The site on this target, the 3-ketoacyl-[acyl-carrier-protein] reductase beta subunit from Oppiidae, poses a double chemical problem. A strand offers backbone groups that need hydrogen-bond partners, while the helices on either side present largely nonpolar surfaces that need covering. All the structures and outcomes here are computed predictions of the interface, not measurements.

Target sequence: MAQTLAYGPAKAGLDMITRVLALELGAKGIRVNAINPGIIHTTDTPDPMTALIYEVGKKIAPLKRLGQPLDIAKAVAFLASSDASFITGANLVVDGGVVYNVGAFNAL

The starting binder, a 77-residue minibinder: MRRANLYFLLPSDKDISIIIVTFDKPVSEEFLEKTKERVREILEKPLKEEDETLDLFDDEEDEELFFLWPLFRNKEQ

A model of the two together, with the target as the first chain:
Amino acid sequence: MAQTLAYGPAKAGLDMITRVLALELGAKGIRVNAINPGIIHTTDTPDPMTALIYEVGKKIAPLKRLGQPLDIAKAVAFLASSDASFITGANLVVDGGVVYNVGAFNAL
Amino acid sequence: MRRANLYFLLPSDKDISIIIVTFDKPVSEEFLEKTKERVREILEKPLKEEDETLDLFDDEEDEELFFLWPLFRNKEQ
């Protein structure tokens, strides 16, 4: 119950670390970005808790499905590619819109 | 010298976050390794003191990242 509403402090710390690394390494031509995945379908044999999480995730995500590993892979490939050459220090949530549906208002 | 990407998997209670370090210019293997170590030092030290679950280089997670790499680059493969 208490865990469904918040972007955790650990993730906020990782977002800050991403920005610190981007600042430190940028002059060397190194970009640093982060991806924060939502609920990703990684097993077809989930334990009961994971199965519940999968069912809830499909209902609360605006895109009405779980993420797949390929969804994350595509986002990683984009940020790593030259198409993102002026992007550094970014933190990309890839969750099918879940953060806007169940969390506190978050304008980033 | 080669273009490279480093991927760091940062596990938490239910999630994994991915930090992507992208070298837009070719770099030597020595520079790549130094950069990898520097990133590991920054990630390990602060999170180790504050987070209970951080594991910067889990062997299985590193293999999972490498396993996915062909998918990221494959347009014709």
């Amino acid at each position: 119950m208490a865990q469904t509403l918040a972007y955790g402090p650990a993730k906020a710390g990782l977002d800050m670390i991403t920005r610190v690394l981007a600042l430190e390494l940028g002059a060397k031509g190194i970009r640093v970005n982060a991806i924060n995945p939502g609920i990703i379908h990684t097993t077809d044999t989930p334990d009961p808790m994971t199965a519940l999480i999968y069912e809830v995730g499909k209902k609360i995500a605006p895109l009405k499905r779980l993420g797949q590993p390929l969804d994350i892979a595509k986002a990683v490939a984009f940020l790593a590619s030259s198409d993102a050459s002026f992007i550094t220090g970014a933190n990309l949530v890839v969750d099918g819109g879940v953060v806007y549906n169940v969390g506190a208002f978050n304008a980033l | 010298m080669r273009r490279a990407n480093l991927y760091f998997l940062l596990p938490s209670d239910k999630d994994i976050s991915i930090i992507i370090v992208t070298f837009d210019k070719p770099v030597s293997e020595e520079f790549l390794e130094k950069t990898k170590e520097r990133v590991r030092e920054i990630l390990e030290k602060p999170l180790k003191e504050e987070d209970e679950t951080l594991d910067l280089f889990d062997d299985e997670e590193d293999e999972e990242l490498f396993f996915l790499w062909p998918l990221f680059r494959n347009k014709e493969q």

The binder's second strand pairs with the target's backbone from Gly29 to Ile35. Its first helix lies against the target's Ile17, Leu21 and Glu24, and its second reaches the target's Ala73 and Val76. Each variant is built on the working design, the best so far, and compared with it.

Ser17Thr/Thr22Ile leaves the binder a stronger one in the prediction. Thr17 keeps serine's hydrogen bond to the target's Asn36 and also meets its Leu14. Ile22 preserves the backbone pairing and the contacts with the target's Arg31 and Ala80. Both edits add nonpolar surface and suit a strand, but the pose also shifts, so neither can take the credit alone. This becomes the working design.

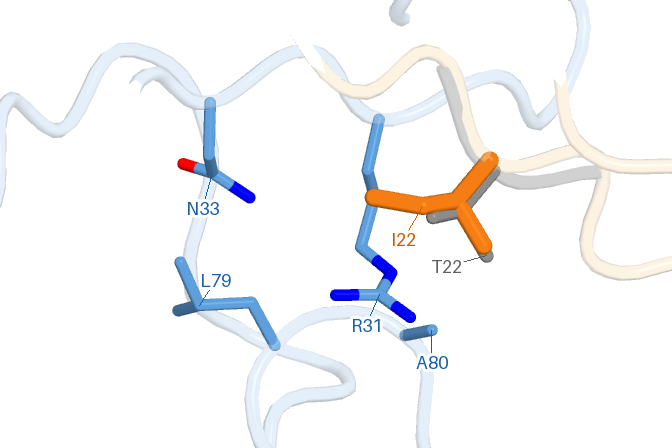
Thr22Ile beside the target's Arg31, Asn33, Leu79 and Ala80, with the old side chain gray, the new one orange and target residues blue. Only one of the repeated predictions is pictured each time, with dashes for its possible hydrogen bonds; some don't hold up in repeat predictions, and the text doesn't count them.

Predicted binding after Phe23Gln/Ile42Glu/Glu64Phe/Leu68Phe is far worse than that of the working design. No reliable pose emerges. Phe23 covered the target's Ile30 and Ile42 its Leu21, so polar replacements plausibly cost more than the edits at the fringe, in the second helix.

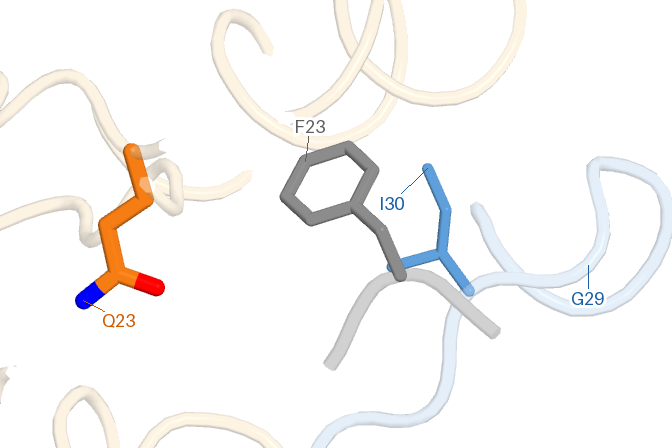
Phe23Gln, overlaid on the earlier pose, near the target's Gly29 and Ile30.

Against the target, Asp13Phe/Val39Thr/Glu50Ala makes for a much worse predicted binder. The model cannot place it with confidence. Only Val39 had a steady contact, with the target's Leu21, and threonine would bring a hydroxyl to that greasy surface, though the loop edits may also matter.

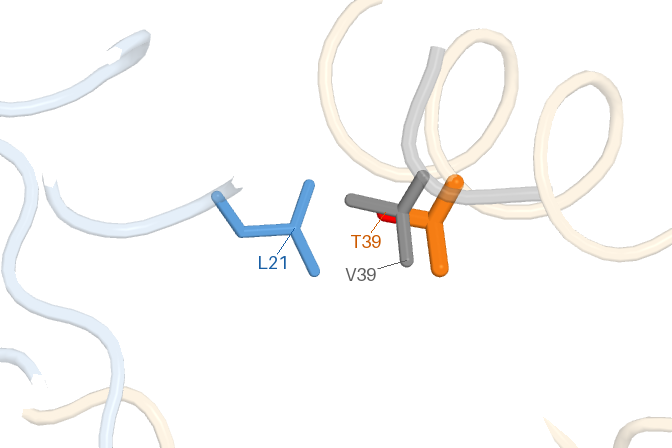
Val39Thr, overlaid on the earlier pose, beside the target's Leu21.

The modeled complex suggests that Phe23His/Ile42Met/Leu43Glu greatly loosens binding. The pose becomes uncertain. The old side chains covered the target's Ile30, Leu21 and Ile17, respectively; histidine and especially glutamate seem poor partners for such hydrocarbon.

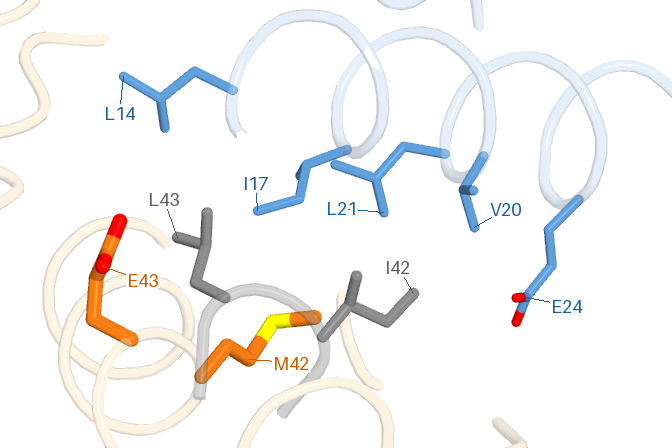
Ile42Met/Leu43Glu, overlaid on the earlier pose, facing the target's Leu14, Ile17, Val20, Leu21 and Glu24.

Arg38Tyr/Glu64Gln leaves a far weaker predicted binder. It has no dependable placement. Arg38 formed a salt bridge with the target's Glu24, which tyrosine cannot reproduce. Since Glu64 only grazed the target, the lost charge pair is the likelier cause.

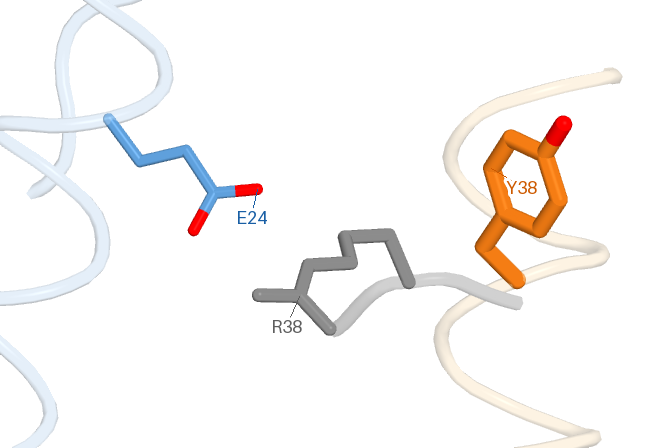
Arg38Tyr, overlaid on the earlier pose, opposite the target's Glu24.

With Val21Ala/Ile22His/Phe23Gln/Ile42Val, computed binding falls far below that of the working design. The docking is unresolved. Consecutive strand residues that covered the target's Val32, Arg31, Ala80 and Ile30 become smaller or more polar, probably stripping the paired backbone of its nonpolar support, while the side chain facing the target's Leu21 shortens.

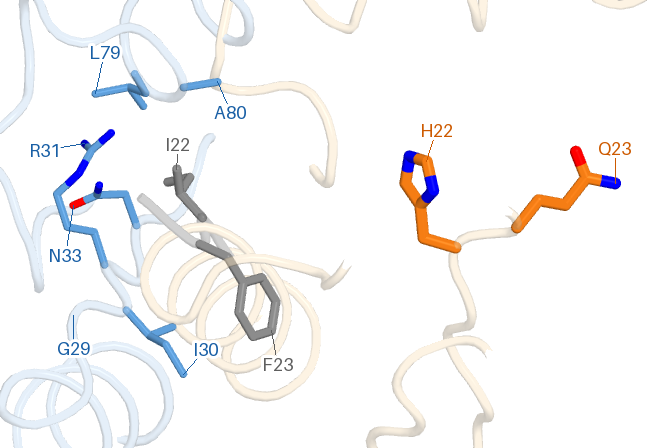
Ile22His/Phe23Gln, overlaid on the earlier pose, near the target's Ile30, Arg31, Leu79 and Ala80.

Phe23Leu/Glu63Leu/Leu68Val/Leu71Asp makes for a much poorer binder in the model. No convincing complex forms. Leucine stays nonpolar opposite the target's Ile30, and the other positions had little or no target contact, so the contacts do not explain the size of the loss.

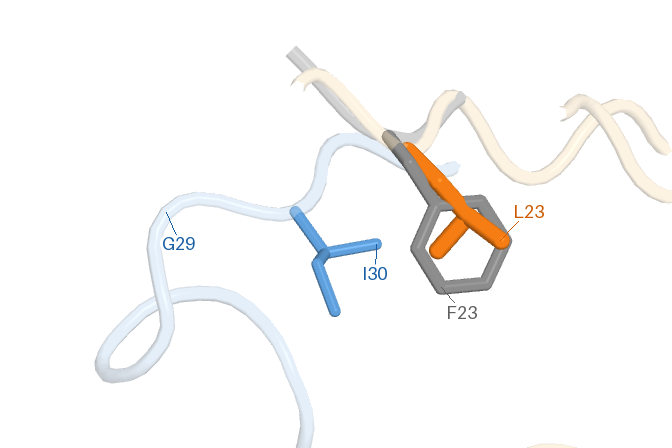
Phe23Leu beside the target's Gly29 and Ile30.

Modeling suggests that Thr17Ser/Ile42Leu/Glu63Val sharply weakens binding. The binder's position is again unclear. Serine gives up the methyl group of a residue touching the target's Leu14, but the starting binder docked with serine here. Suspicion therefore also falls on the changed branching against the target's Leu21 and on the lost loop charge.

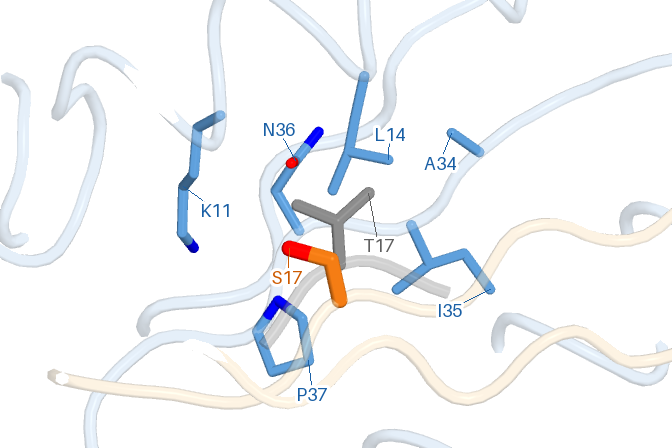
Thr17Ser among the target's Lys11, Leu14 and Asn36.

Lys14Glu/Ile18Leu/Phe23Met/Ile42Leu is predicted to leave the binder far weaker. It finds no trustworthy pose. Ile18 paired with the backbone of the target's Ile35, and leucine favors strands less. Ile42Leu also recurs, but the edits cannot be separated.

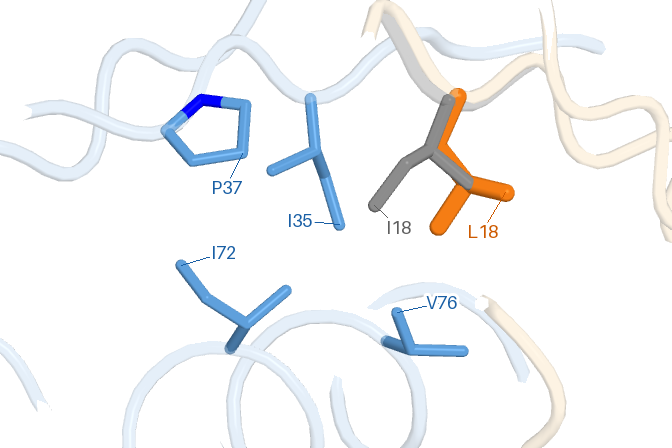
Ile18Leu near the target's Ile35, Pro37, Ile72 and Val76.

Predicted binding after Asn5Lys/Leu10Val/Asp13Phe/Pro46Leu is better than that of the working design. Leu46 covers the target's Leu14 and Ile17, where proline had no steady contact, and should suit the helix better. Val10 closes on the target's Leu14, and Phe13 newly reaches its Gly8 and Ala10. Lys5, like asparagine, only brushes the target's Ala80, while the binder's Ile42 moves from the target's Leu21 to its Ile17. Wider nonpolar coverage probably explains the gain, and all four edits are carried forward.

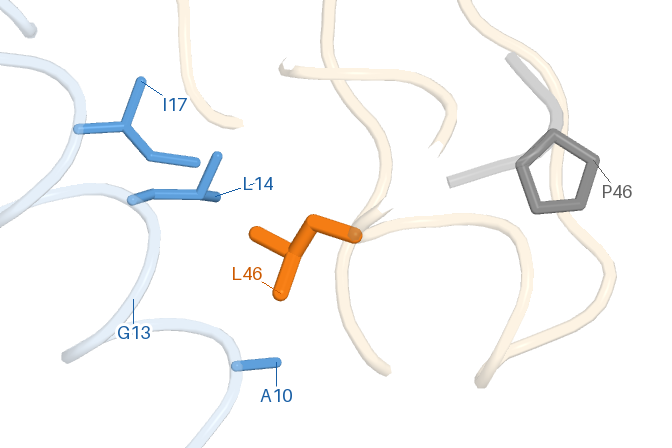
Pro46Leu, with the old binder overlaid on the new pose, against the target's Ala10, Gly13, Leu14 and Ile17.

Tyr7Phe/Asn74Thr makes for an essentially unchanged binder in the prediction. Phenylalanine covers the target's Val76 and Ala80 as tyrosine did, suggesting that the hydroxyl is dispensable, and binder position 74 stays peripheral. The edits are not kept.

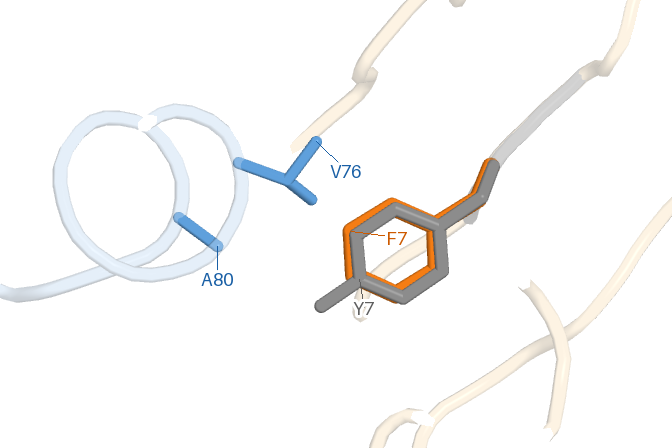
Tyr7Phe over the target's Val76 and Ala80.

The modeled complex suggests that Lys14Glu/Phe31Tyr does not appreciably change binding. Neither charge at binder position 14 engages the target steadily. Tyr31 loses phenylalanine's contact with the target's Lys28 but retains the one with Ile30, which may be enough. The working design stands.

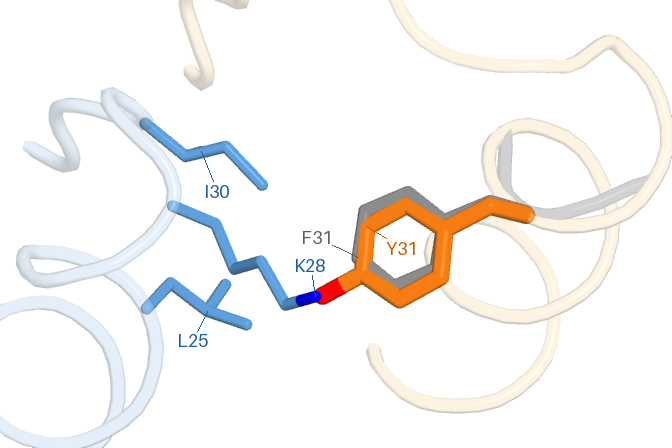
Phe31Tyr beside the target's Leu25, Lys28 and Ile30.

Phe13Tyr/Phe23Met/Phe72Tyr leaves a predicted binder about as good as before. Met23 still covers the target's Ile30 and Tyr72 its Pro69, while Tyr13 gives up the target's Gly8 and Ala10 and only skims Ala6. The binder's Asp24 also loses its backbone bond to the target's Gly29. Apparently binder position 23 need not be aromatic, but nothing is carried forward.

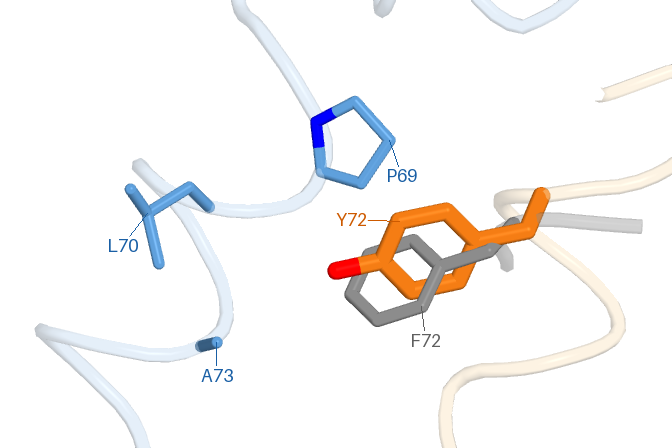
Phe72Tyr near the target's Pro69, Leu70 and Ala73.

Computed binding after Phe31Lys/Leu43Gly is far worse than that of the working design. Lys31 abandons the target's Ile30 and scarcely reaches its like-charged Lys28, while Gly43 nearly loses the target's Ile17. The binder's Ile42 regains the target's Leu21, but Leu46 slips off the target's Leu14. Both edits remove nonpolar cover, and glycine may also destabilize the helix.

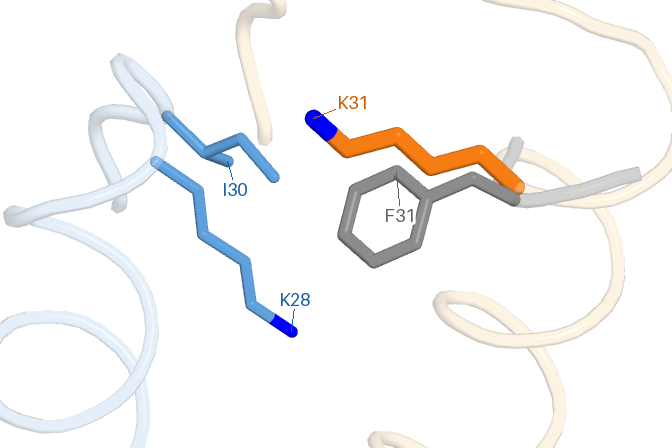
Phe31Lys beside the target's Lys28 and Ile30.

Against the target, Tyr7Phe/Ile20Ala/Val21Tyr makes for a far worse predicted binder. No pose can be trusted. Tyr7Phe was tolerated earlier, which points to the second strand. Alanine cannot fill the space Ile20 occupied among the target's Ile35, Val76, Leu79 and Ala80, and tyrosine may be too bulky against its Val32.

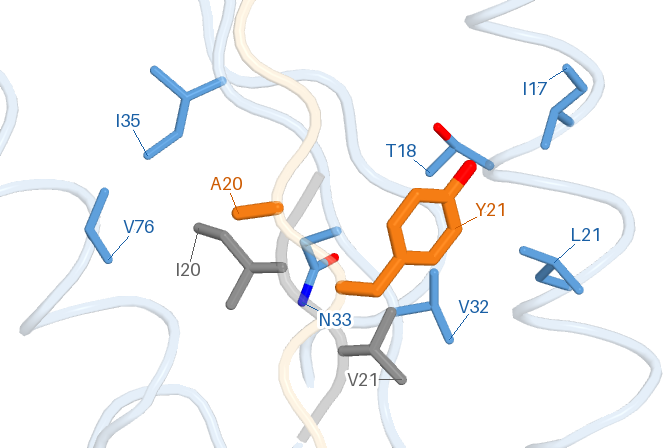
Ile20Ala/Val21Tyr among the target's Leu21, Val32, Ile35 and Val76.

The model suggests that Phe8Tyr/Ser12Ile/Ile20Thr tightens binding. Where serine made only glancing contact, Ile12 rests against the target's Tyr7, Ala10 and Lys11. The binder's Phe13 and Asp15 also engage that target tyrosine, Asp15 through a hydrogen bond. Thr20 surrenders isoleucine's nonpolar contacts but keeps the strand pairing and adds a hydrogen bond to the backbone of the target's Asn33. Binder position 8 stays off the interface. No edit is isolated, and together they form the new working design.

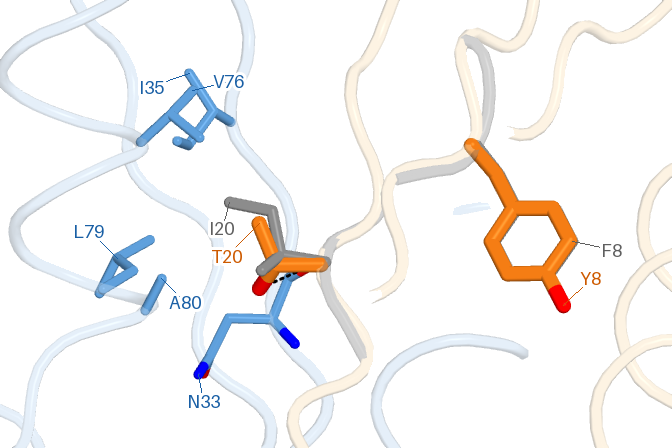
Ile20Thr/Phe8Tyr, shown with the target's Asn33, Ile35, Val76, Leu79 and Ala80.

Ile18Leu/Asp24Phe/Leu68Ile/Leu71Ile leaves the binder much weaker by prediction. It has no well-defined pose. Phenylalanine cannot replace Asp24's salt bridge to the target's Arg31, and Ile18, which paired with the target's Ile35 and touched Val76, again becomes leucine. Either could unsettle the strand; the helix positions had little contact to lose.

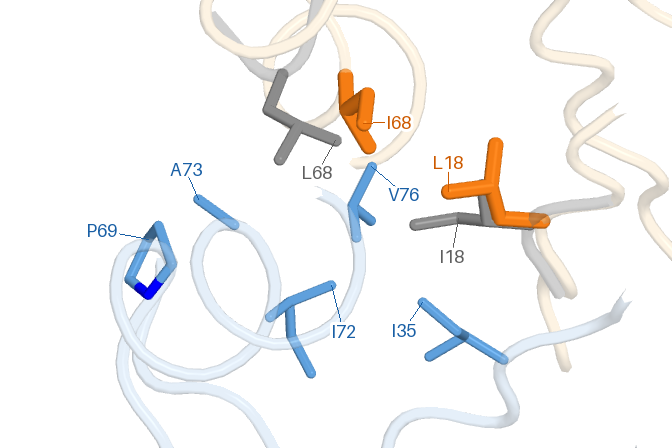
Ile18Leu/Leu68Ile near the target's Ile35, Pro69, Ile72, Ala73 and Val76.

Predicted binding after Ile12Val/Leu43Gly/Leu71Ser drops far below that of the working design. Val12 keeps the target's Tyr7 and Lys11 but loses Ala10, and the binder's Ile19 leaves the target's Leu14 and Ala34. Leu43 hardly touched the target here and Leu71 had no steady contact, so this second large loss with Gly43 may reflect damage to the binder's own fold.

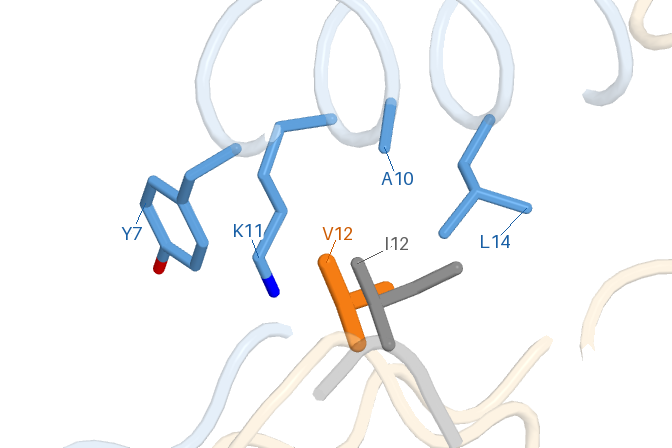
Ile12Val against the target's Tyr7, Ala10, Lys11 and Leu14.

Phe13Trp/Ile19Asn/Thr20Trp makes for a much worse binder in the calculation. The complex is left undetermined. Asparagine puts an amide where Ile19 met the target's Leu14 and Ala34, and tryptophan probably crowds the pairing with the target's Asn33. Trp13 also enlarges the ring that lay against the target's Ala6 and Tyr7.

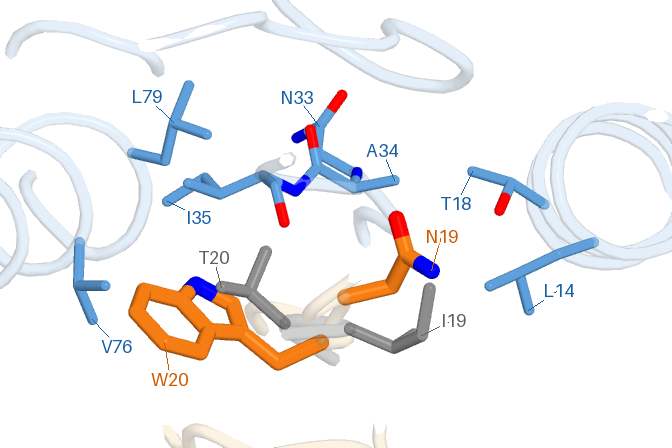
Ile19Asn/Thr20Trp, overlaid on the earlier pose, among the target's Leu14, Asn33, Ala34, Ile35 and Val76.

The best design overall combines Ser17Thr/Thr22Ile, Asn5Lys/Leu10Val/Asp13Phe/Pro46Leu and Phe8Tyr/Ser12Ile/Ile20Thr. It is predicted to bind far better than the starting binder, with a confidently modeled interface.

Final sequence: MRRAKLYYLVPIFKDITIITVIFDKPVSEEFLEKTKERVREILEKLLKEEDETLDLFDDEEDEELFFLWPLFRNKEQ

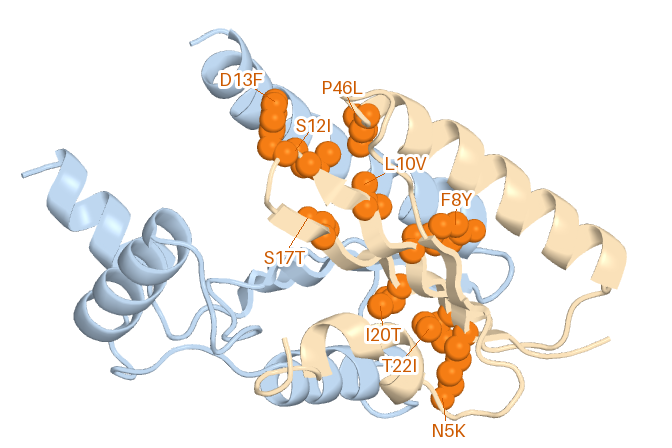
The whole final complex, with the target pale blue, the binder pale orange and side chains that differ from the start as orange spheres.

The predictions favor a binder whose strand pairs with the target's Gly29, Arg31, Asn33 and Ile35, using beta-branched side chains at binder positions 17 to 22: threonine at 17 and 20, where it can hydrogen-bond, and isoleucine or valine elsewhere. Binder positions 23 and 31 suit large, mostly nonpolar side chains over the target's Ile30, and a ring at 7 covers its Val76 and Ala80. Nonpolar residues at binder positions 10, 12, 13, 39, 42 and 46 cover the target's helical face from Ala6 to Leu21. Around these, the binder's Asp24 and Arg38 complement the target's Arg31 and Glu24, and Asp15 bonds to the target's Tyr7.

Although the edits always came in groups, the predictions argue against removing those salt bridges, placing polar residues on the first helix's nonpolar face, introducing glycine at binder position 43, or forcing bulky rings into the middle of the paired strand. Even leucine at binder position 18 or 42 appears only in variants with much weaker predicted binding.